# Designing a minibinder against a DUF4325 domain protein

The target is a DUF4325 domain-containing protein from Bacillaceae, possibly a single domain of it.

Target sequence: MERVFVKDIINSKIAVSPEKGELLYRYLENAIHKRKKTTLSFLDVNDTTTAFLNKAIGNLYNHFSSDVLNQTLTIADMDNLDKYLLSKVITRAKLDIKTNENLTKNIDEVFENE

Starting binder, 65 residues: NEEEKEEREKMKKEVRQIMVIFEEIMDPLFSIAEENGDKETEKILEEIEDGFGSVVDKLLESLED

Predicted starting complex, target first:
Amino acid sequence: MERVFVKDIINSKIAVSPEKGELLYRYLENAIHKRKKTTLSFLDVNDTTTAFLNKAIGNLYNHFSSDVLNQTLTIADMDNLDKYLLSKVITRAKLDIKTNENLTKNIDEVFENE
Amino acid sequence: NEEEKEEREKMKKEVRQIMVIFEEIMDPLFSIAEENGDKETEKILEEIEDGFGSVVDKLLESLED
């Protein structure tokens, strides 16, 4: 188990932009591919947005199953607002995956019936 | 000087208040789009969130010492 800090990965206490979210995403993606159990700490992060969290964490659900993420990634040291924002981002990401799968299936059926 | 630092801290608080208001405005727009199955509007709303995040990052970073 390795403990890593958001502020160190993005080199800032301001975790609000999608660009910085992408930096965190790439770090987490690499750690998860290696099945490296990681505790990601939000200690001393002053600001967080859904834009950042969606790129950094929400996007992981497009590439990994919830089971893999639950086994490899733990989020720590969030205040209540950050937890609320993260829960919205994760819920939205899981809903989008289900909706896109249904839409993709319907498109495939149209093309297959030609 | 101390007056300039205090003014920057005041402006950072204003930006953070705007960040809260932004979330409150965006939530019902996302809810309406999701309820209607309007994926195109959901995508546009996500792009607006991204642009807002980029703007507030620049503002907050410029107000740091």
């Amino acid at each position: 188990m390795e403990r890593v800090f958001v502020k160190d990965i993005i080199n800032s206490k301001i975790a609000v932009s999608p660009e910085k979210g992408e930096l965190l995403y790439r770090y987490l993606e690499n750690a998860i591919h290696k099945r490296k159990k990681t505790t990601l700490s939000f200690l001393d992060v002053n600001d967080t947005t859904t834009a950042f969290l969606n790129k950094a964490i929400g996007n992981l659900y497009n590439h990994f199953s919830s089971d893999v993420l639950n086994q490899t990634l733990t989020i720590a040291d969030m205040d209540n607002l950050d937890k609320y924002l993260l829960s919205k981002v994760i819920t939205r990401a899981k809903l989008d995956i289900k909706t896109n799968e249904n839409l993709t299936k319907n498109i495939d059926e149209v093309f297959e019936n030609e | 000087n101390e007056e300039e630092k205090e003014e920057r801290e005041k402006m950072k608080k204003e930006v953070r208040q705007i960040m809260v208001i932004f979330e409150e405005i965006m939530d019902p727009l996302f809810s309406i789009a999701e309820e209607n199955g309007d994926k195109e509007t959901e995508k546009i709303l996500e792009e607006i969130e991204d642009g807002f995040g980029s703007v507030v990052d620049k503002l907050l970073e410029s107000l740091e010492d």

The target's site combines loops carrying I14, V16, S17 and D47 with helices carrying K20, T50, K55, R92 and D96. The binder faces it with two helices. Each mutant is compared with the parent, the best design so far. All structures and effects on binding are computed, not measured.

1. Does changing D to E at position 57 improve or worsen predicted binding? It worsens it. On the binder's second helix, either residue rests against the target's V16 and S17 and forms a salt bridge with K20. E57 adds hydrogen bonds to S17, but binder E61 loses target S12 and I14, suggesting that the longer side chain disturbs its neighbour.

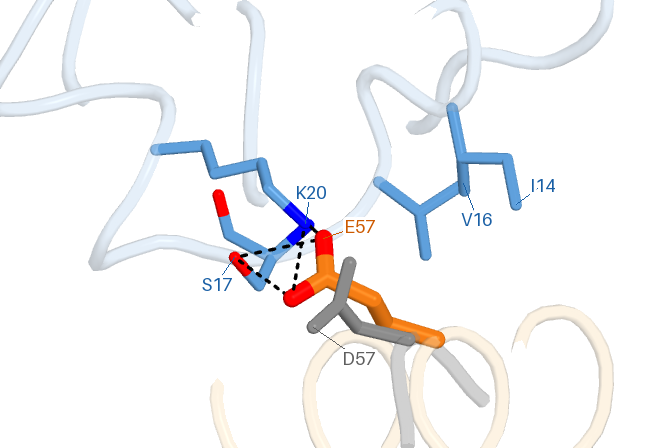
D to E at position 57, with the old side chain gray, the new one orange and target I14, V16, S17 and K20 blue. Only one of the repeated predictions is pictured each time, with dashes for its possible hydrogen bonds; the text counts only contacts that most of the models share.

2. Is the binder worse than the parent after F to L at position 30? No, predicted binding is about the same. Either side chain reaches from the first helix to target R92. Nearby contacts reshuffle, with R92 trading its salt bridge to binder E49 for one to E34.

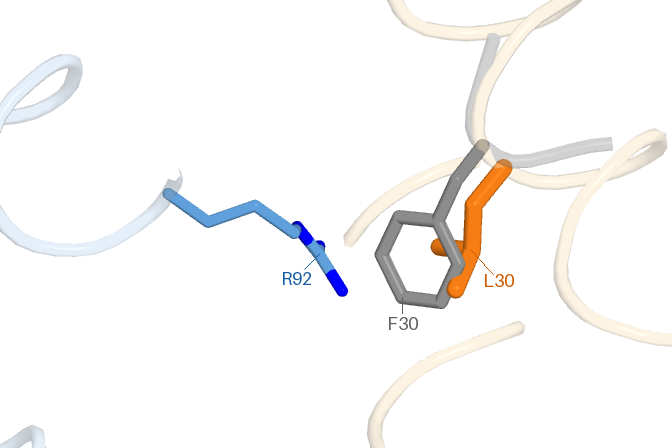
F to L at position 30, beside target R92.

3. Would discarding D to I at position 57 mean missing a better binder? No, predicted binding falls sharply, and the binder has no reliable placement. Isoleucine cannot pair with target K20, and its branched shape may fit poorly against V16 and S17.

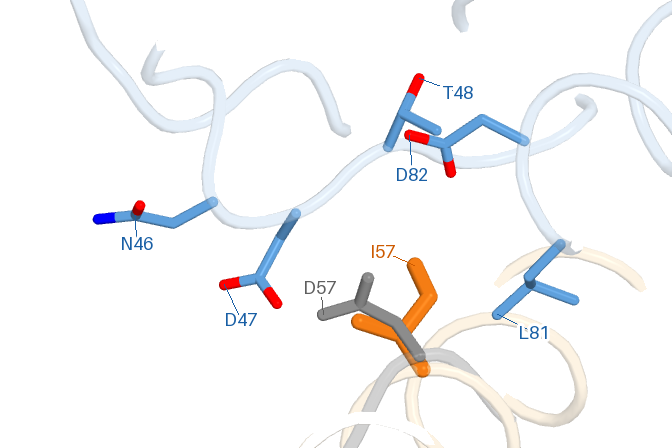
D to I at position 57, with the parent overlaid on the new pose near target N46, D47 and L81.

4. Say we change E to G at position 61: gain, loss or no real difference? No real difference is predicted. This second-helix position gives up a hydrogen bond to target S12 and a salt bridge to K20, and now only grazes I14, so those contacts seem dispensable.

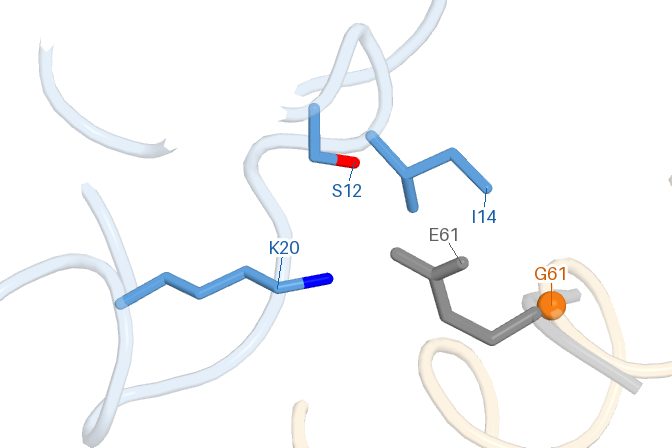
E to G at position 61, beside target S12, I14 and K20.

5. Is the mutant with D to Y at position 57 worse than the parent? No, they are comparable in predicted binding. The salt bridge to target K20 goes, as do binder E61's contacts, but tyrosine lies against target I14 as well as V16, S17 and K20. Broader packing may compensate.

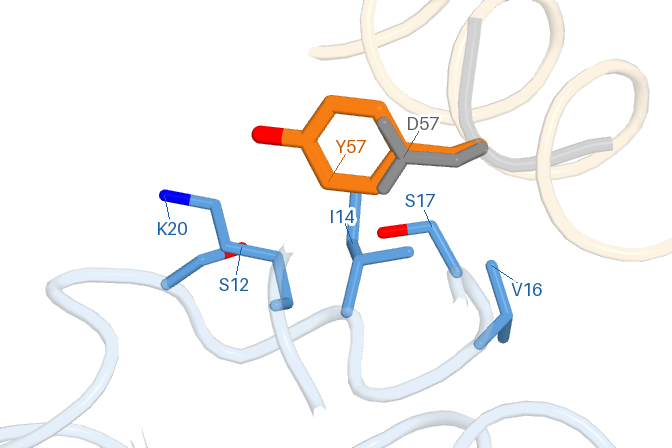
D to Y at position 57, beside target I14, V16, S17 and K20.

6. Do F to E at position 30 and V to Y at position 56 together help or hurt? They hurt predicted binding badly, leaving no trustworthy pose. In the parent, F30 meets target R92, and second-helix V56 meets target V16. Tyrosine may crowd that loop, but either change could be responsible.

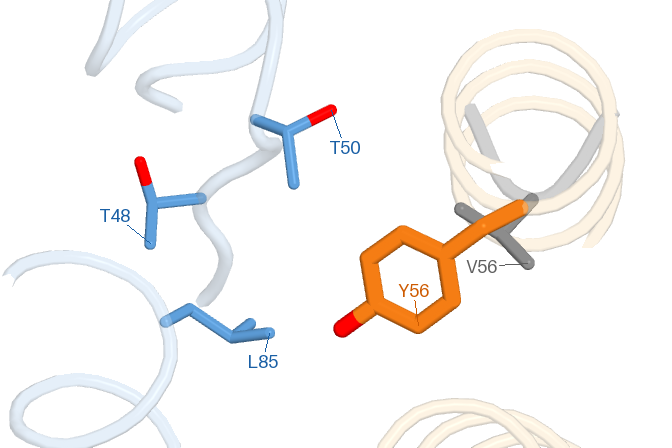
V to Y at position 56, with the parent overlaid on the new pose near target T48, T50 and L85.

7. Is the binder worse after R to K at position 16 and D to P at position 50? Yes, it is predicted to be far worse, and its placement is uncertain. The parent's R16 and D50 form salt bridges with target D47 and K55, respectively. Proline may also distort the second helix, though its effect is not isolated.

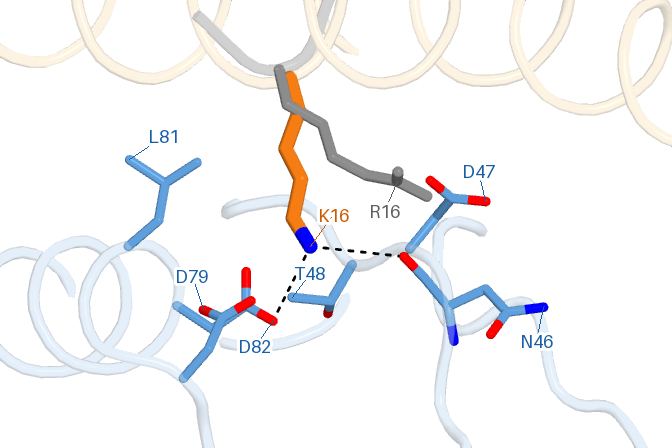
R to K at position 16, with the parent overlaid on the new pose near target D47, D79 and D82.

8. Would we overlook a better binder by dropping E to R at position 64? No, modelled binding is much the same. In the binder's tail, E64 leans on target I14, whereas arginine just brushes S12. Tolerance of a reversed charge suggests a peripheral position.

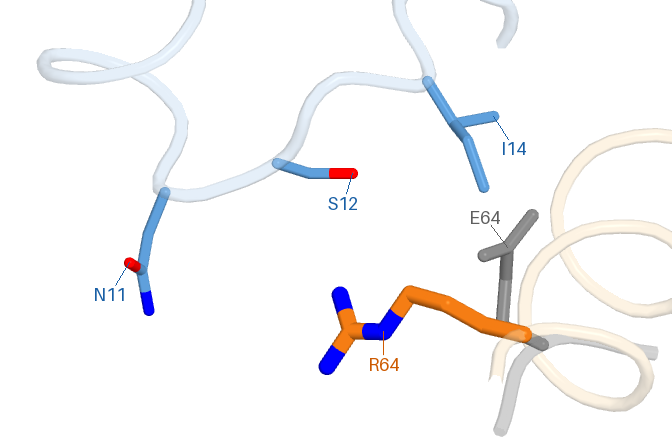
E to R at position 64, beside target N11, S12 and I14.

9. Suppose we change L to W at position 60: gain, loss or neither? A large predicted loss, with no dependable pose. Leucine, late in the second helix, fits against target I14 and D47, where tryptophan's double ring is probably too bulky.

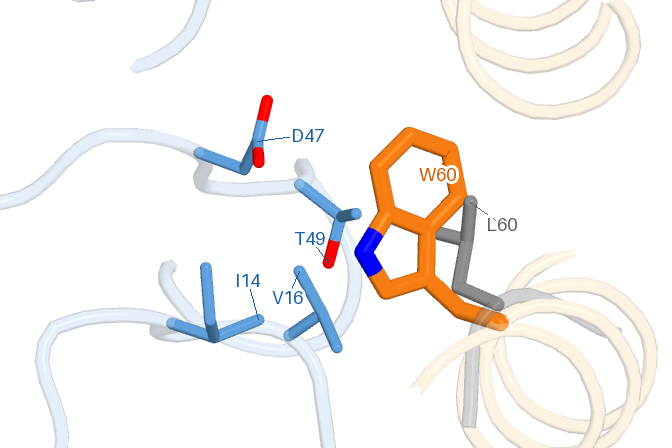
L to W at position 60, with the parent overlaid on the new pose near target I14, V16 and D47.

10. Does the mutant with E to H at position 49 fall behind the parent? Yes, far behind in predicted binding, and it cannot be placed reliably. From the second helix, E49 hydrogen-bonds to target T50 and pairs with R92. The second mutant loses both bonds harmlessly, so histidine's shape may matter as well.

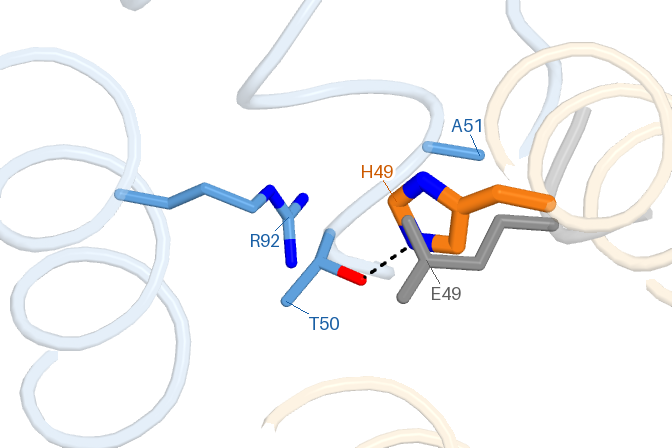
E to H at position 49, beside target T50, A51 and R92.

11. Do E to D at position 46 and D to N at position 57 improve or worsen predicted binding? They worsen it greatly. Shortening second-helix E46 removes a close approach to the like-charged target D96. N57 replaces the salt bridge to target K20 with a hydrogen bond, while binder S54 and E61 lose hydrogen bonds to target E19 and S12. These losses may dominate, but neither change is tested alone.

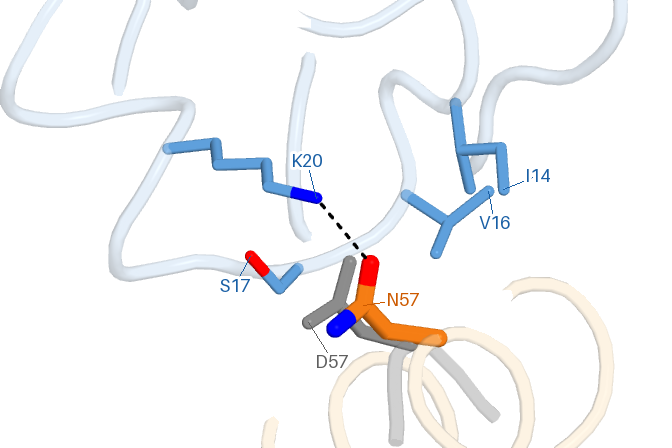
D to N at position 57, beside target I14, V16, S17 and K20.

12. Is the binder worse after D to R at position 50? Yes, the prediction is much worse, with no convincing pose. D50 sits against target P18 and pairs with K55, so arginine probably turns attraction into repulsion.

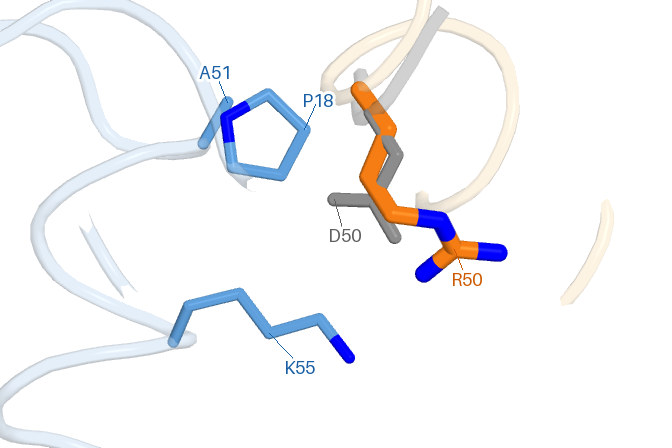
D to R at position 50, beside target P18, A51 and K55.

13. Would discarding E to A at position 24 plus E to Y at position 34 mean missing a better binder? Yes, predicted binding improves, and this mutant becomes the parent. Both positions lie on the first helix. Position 24 has no lasting target contact before or after. E34 only skims target R92 and L95, whereas Y34 settles against R92. That packing may help, but the credit belongs to the pair.

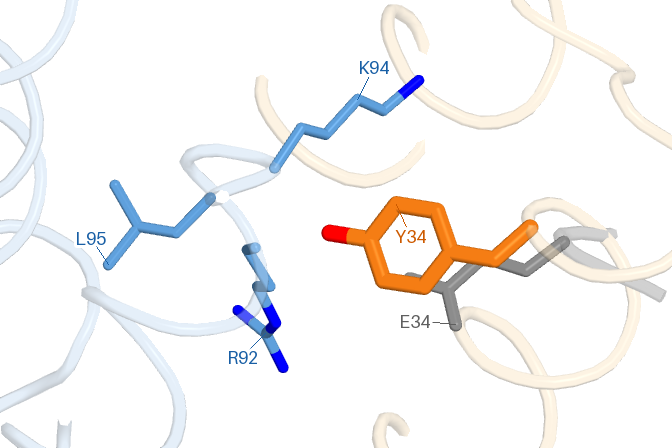
E to Y at position 34, beside target R92, K94 and L95.

14. Say we combine Y to F at position 34 with D to R at position 57: gain, loss or neither? A large computed loss. The binder shifts: position 34 moves from target R92 to L95 and T99, and position 57 abandons K20 for D79, L81 and D82. Repulsion from K20 may contribute.

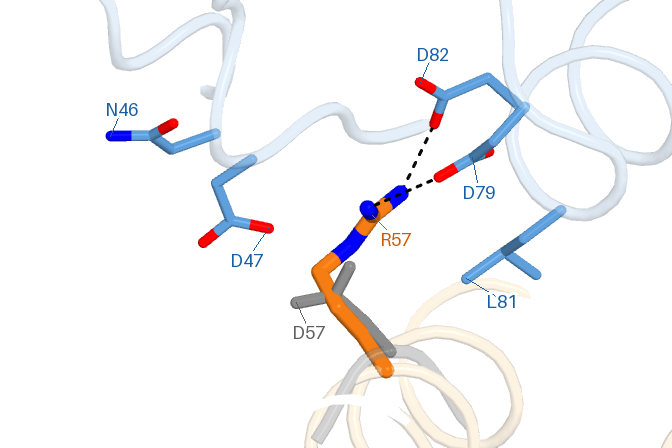
D to R at position 57, with the parent overlaid on the new pose near target D79, L81 and D82.

15. Is the mutant with M to V at position 19 and D to R at position 57 worse than the parent? Yes, predicted binding is far weaker. First-helix M19 makes only glancing contacts, while V19 meets target T49. R57 stays beside target K20, putting like charges where a salt bridge was. Binder R16 gains contacts, but S54 and E61 lose some. Shared with the previous mutant, R57 is the likelier cause.

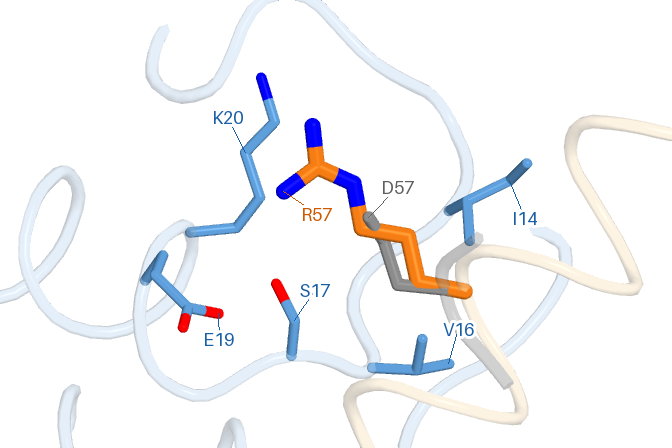
D to R at position 57, beside target V16, S17 and K20.

16. Does V to A at position 56 improve or worsen predicted binding? It improves it, and the change is carried forward. Alanine scarcely reaches target V16, where valine rested, but binder M19 now meets V16, and D57 hydrogen-bonds to the backbone of V16 and S17. Although binder D27 loses a hydrogen bond to target Y84, the smaller residue may let the loop sit closer.

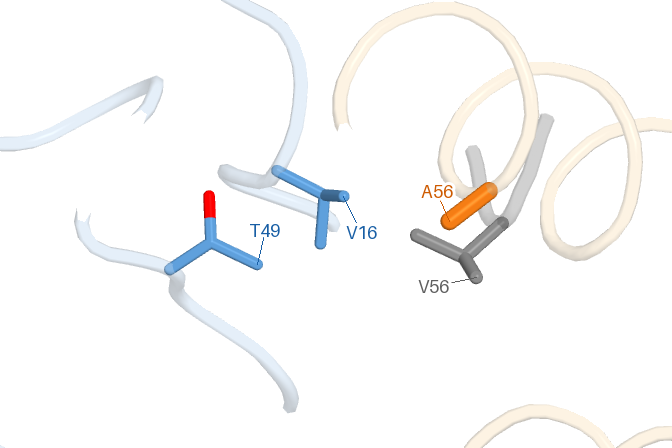
V to A at position 56, beside target V16 and T49.

17. Is the binder worse after G to T at position 53? Yes, predicted binding drops steeply, and the pose becomes unreliable. This second-helix glycine lightly touches target V16, S17, P18 and A51, probably leaving too little room for threonine.

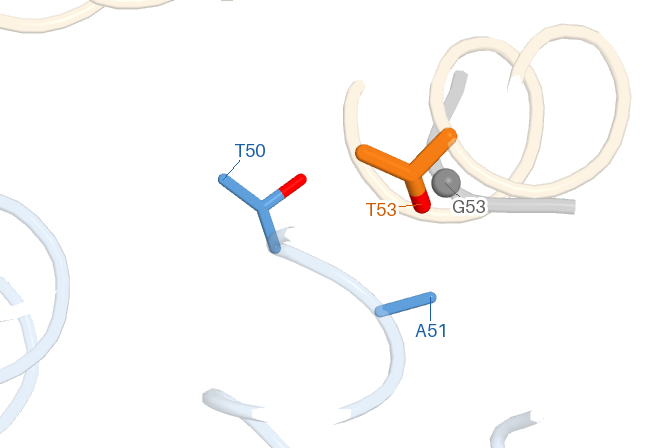
G to T at position 53, with the parent overlaid on the new pose near target T50 and A51.

18. Would we overlook a better binder by dropping E to K at position 42? Yes, it is predicted to bind better and is kept. On the parent's second helix, E42 has no stable partner, whereas K42 forms a salt bridge with target D96. Binder Y34 also gains packing against target R92 and D96 and a hydrogen bond to D96. Complementary charge probably steadies this end.

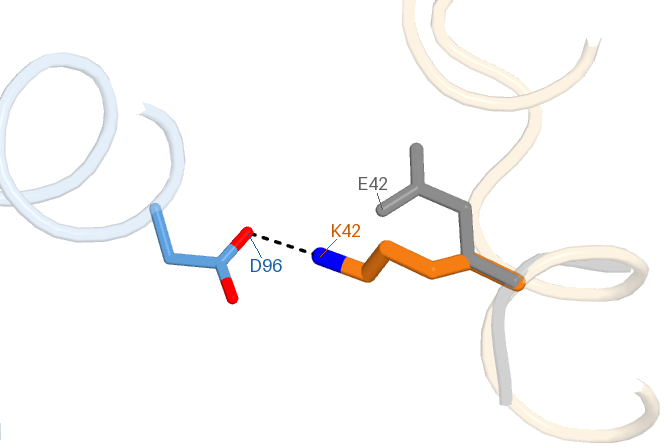
E to K at position 42, beside target D96.

The best design carries E to A at position 24, E to Y at position 34, E to K at position 42 and V to A at position 56. Its predicted binding is far better than the starting binder's, and its interface is modelled with confidence.

Final sequence: NEEEKEEREKMKKEVRQIMVIFEAIMDPLFSIAYENGDKETKKILEEIEDGFGSVADKLLESLED

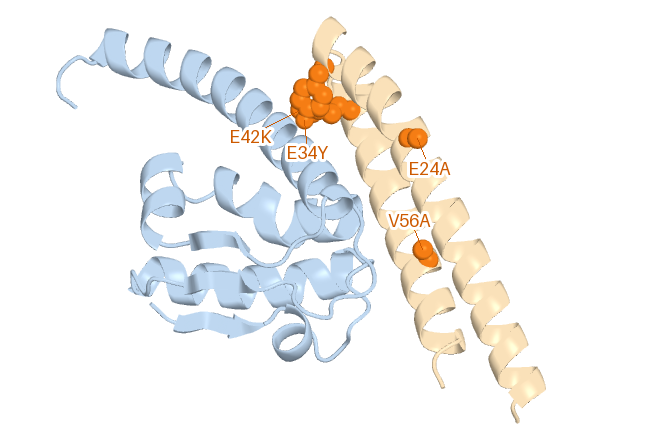
The final complex, with the target pale blue, the binder pale orange and the changed side chains as orange spheres.

What does this target want? Along its I14 to K20 stretch, the predictions favor small binder residues at 53 and 56, leucine at 60, and aspartate at 57, where tyrosine is also tolerated. They favor aspartate at 50 facing target K55 and glutamate at 49 facing T50 and R92. Near target R92 and D96, they favor lysine at 42 and probably tyrosine at 34. Binder R16 and E23 also contact target D47 and T50, respectively, though neither is tested alone.

Binder positions 30, 61 and 64 each tolerate the single change tried. The predictions argue against extra bulk at 53 or 60, histidine at 49, arginine at 50, and glutamate, isoleucine or probably arginine at 57.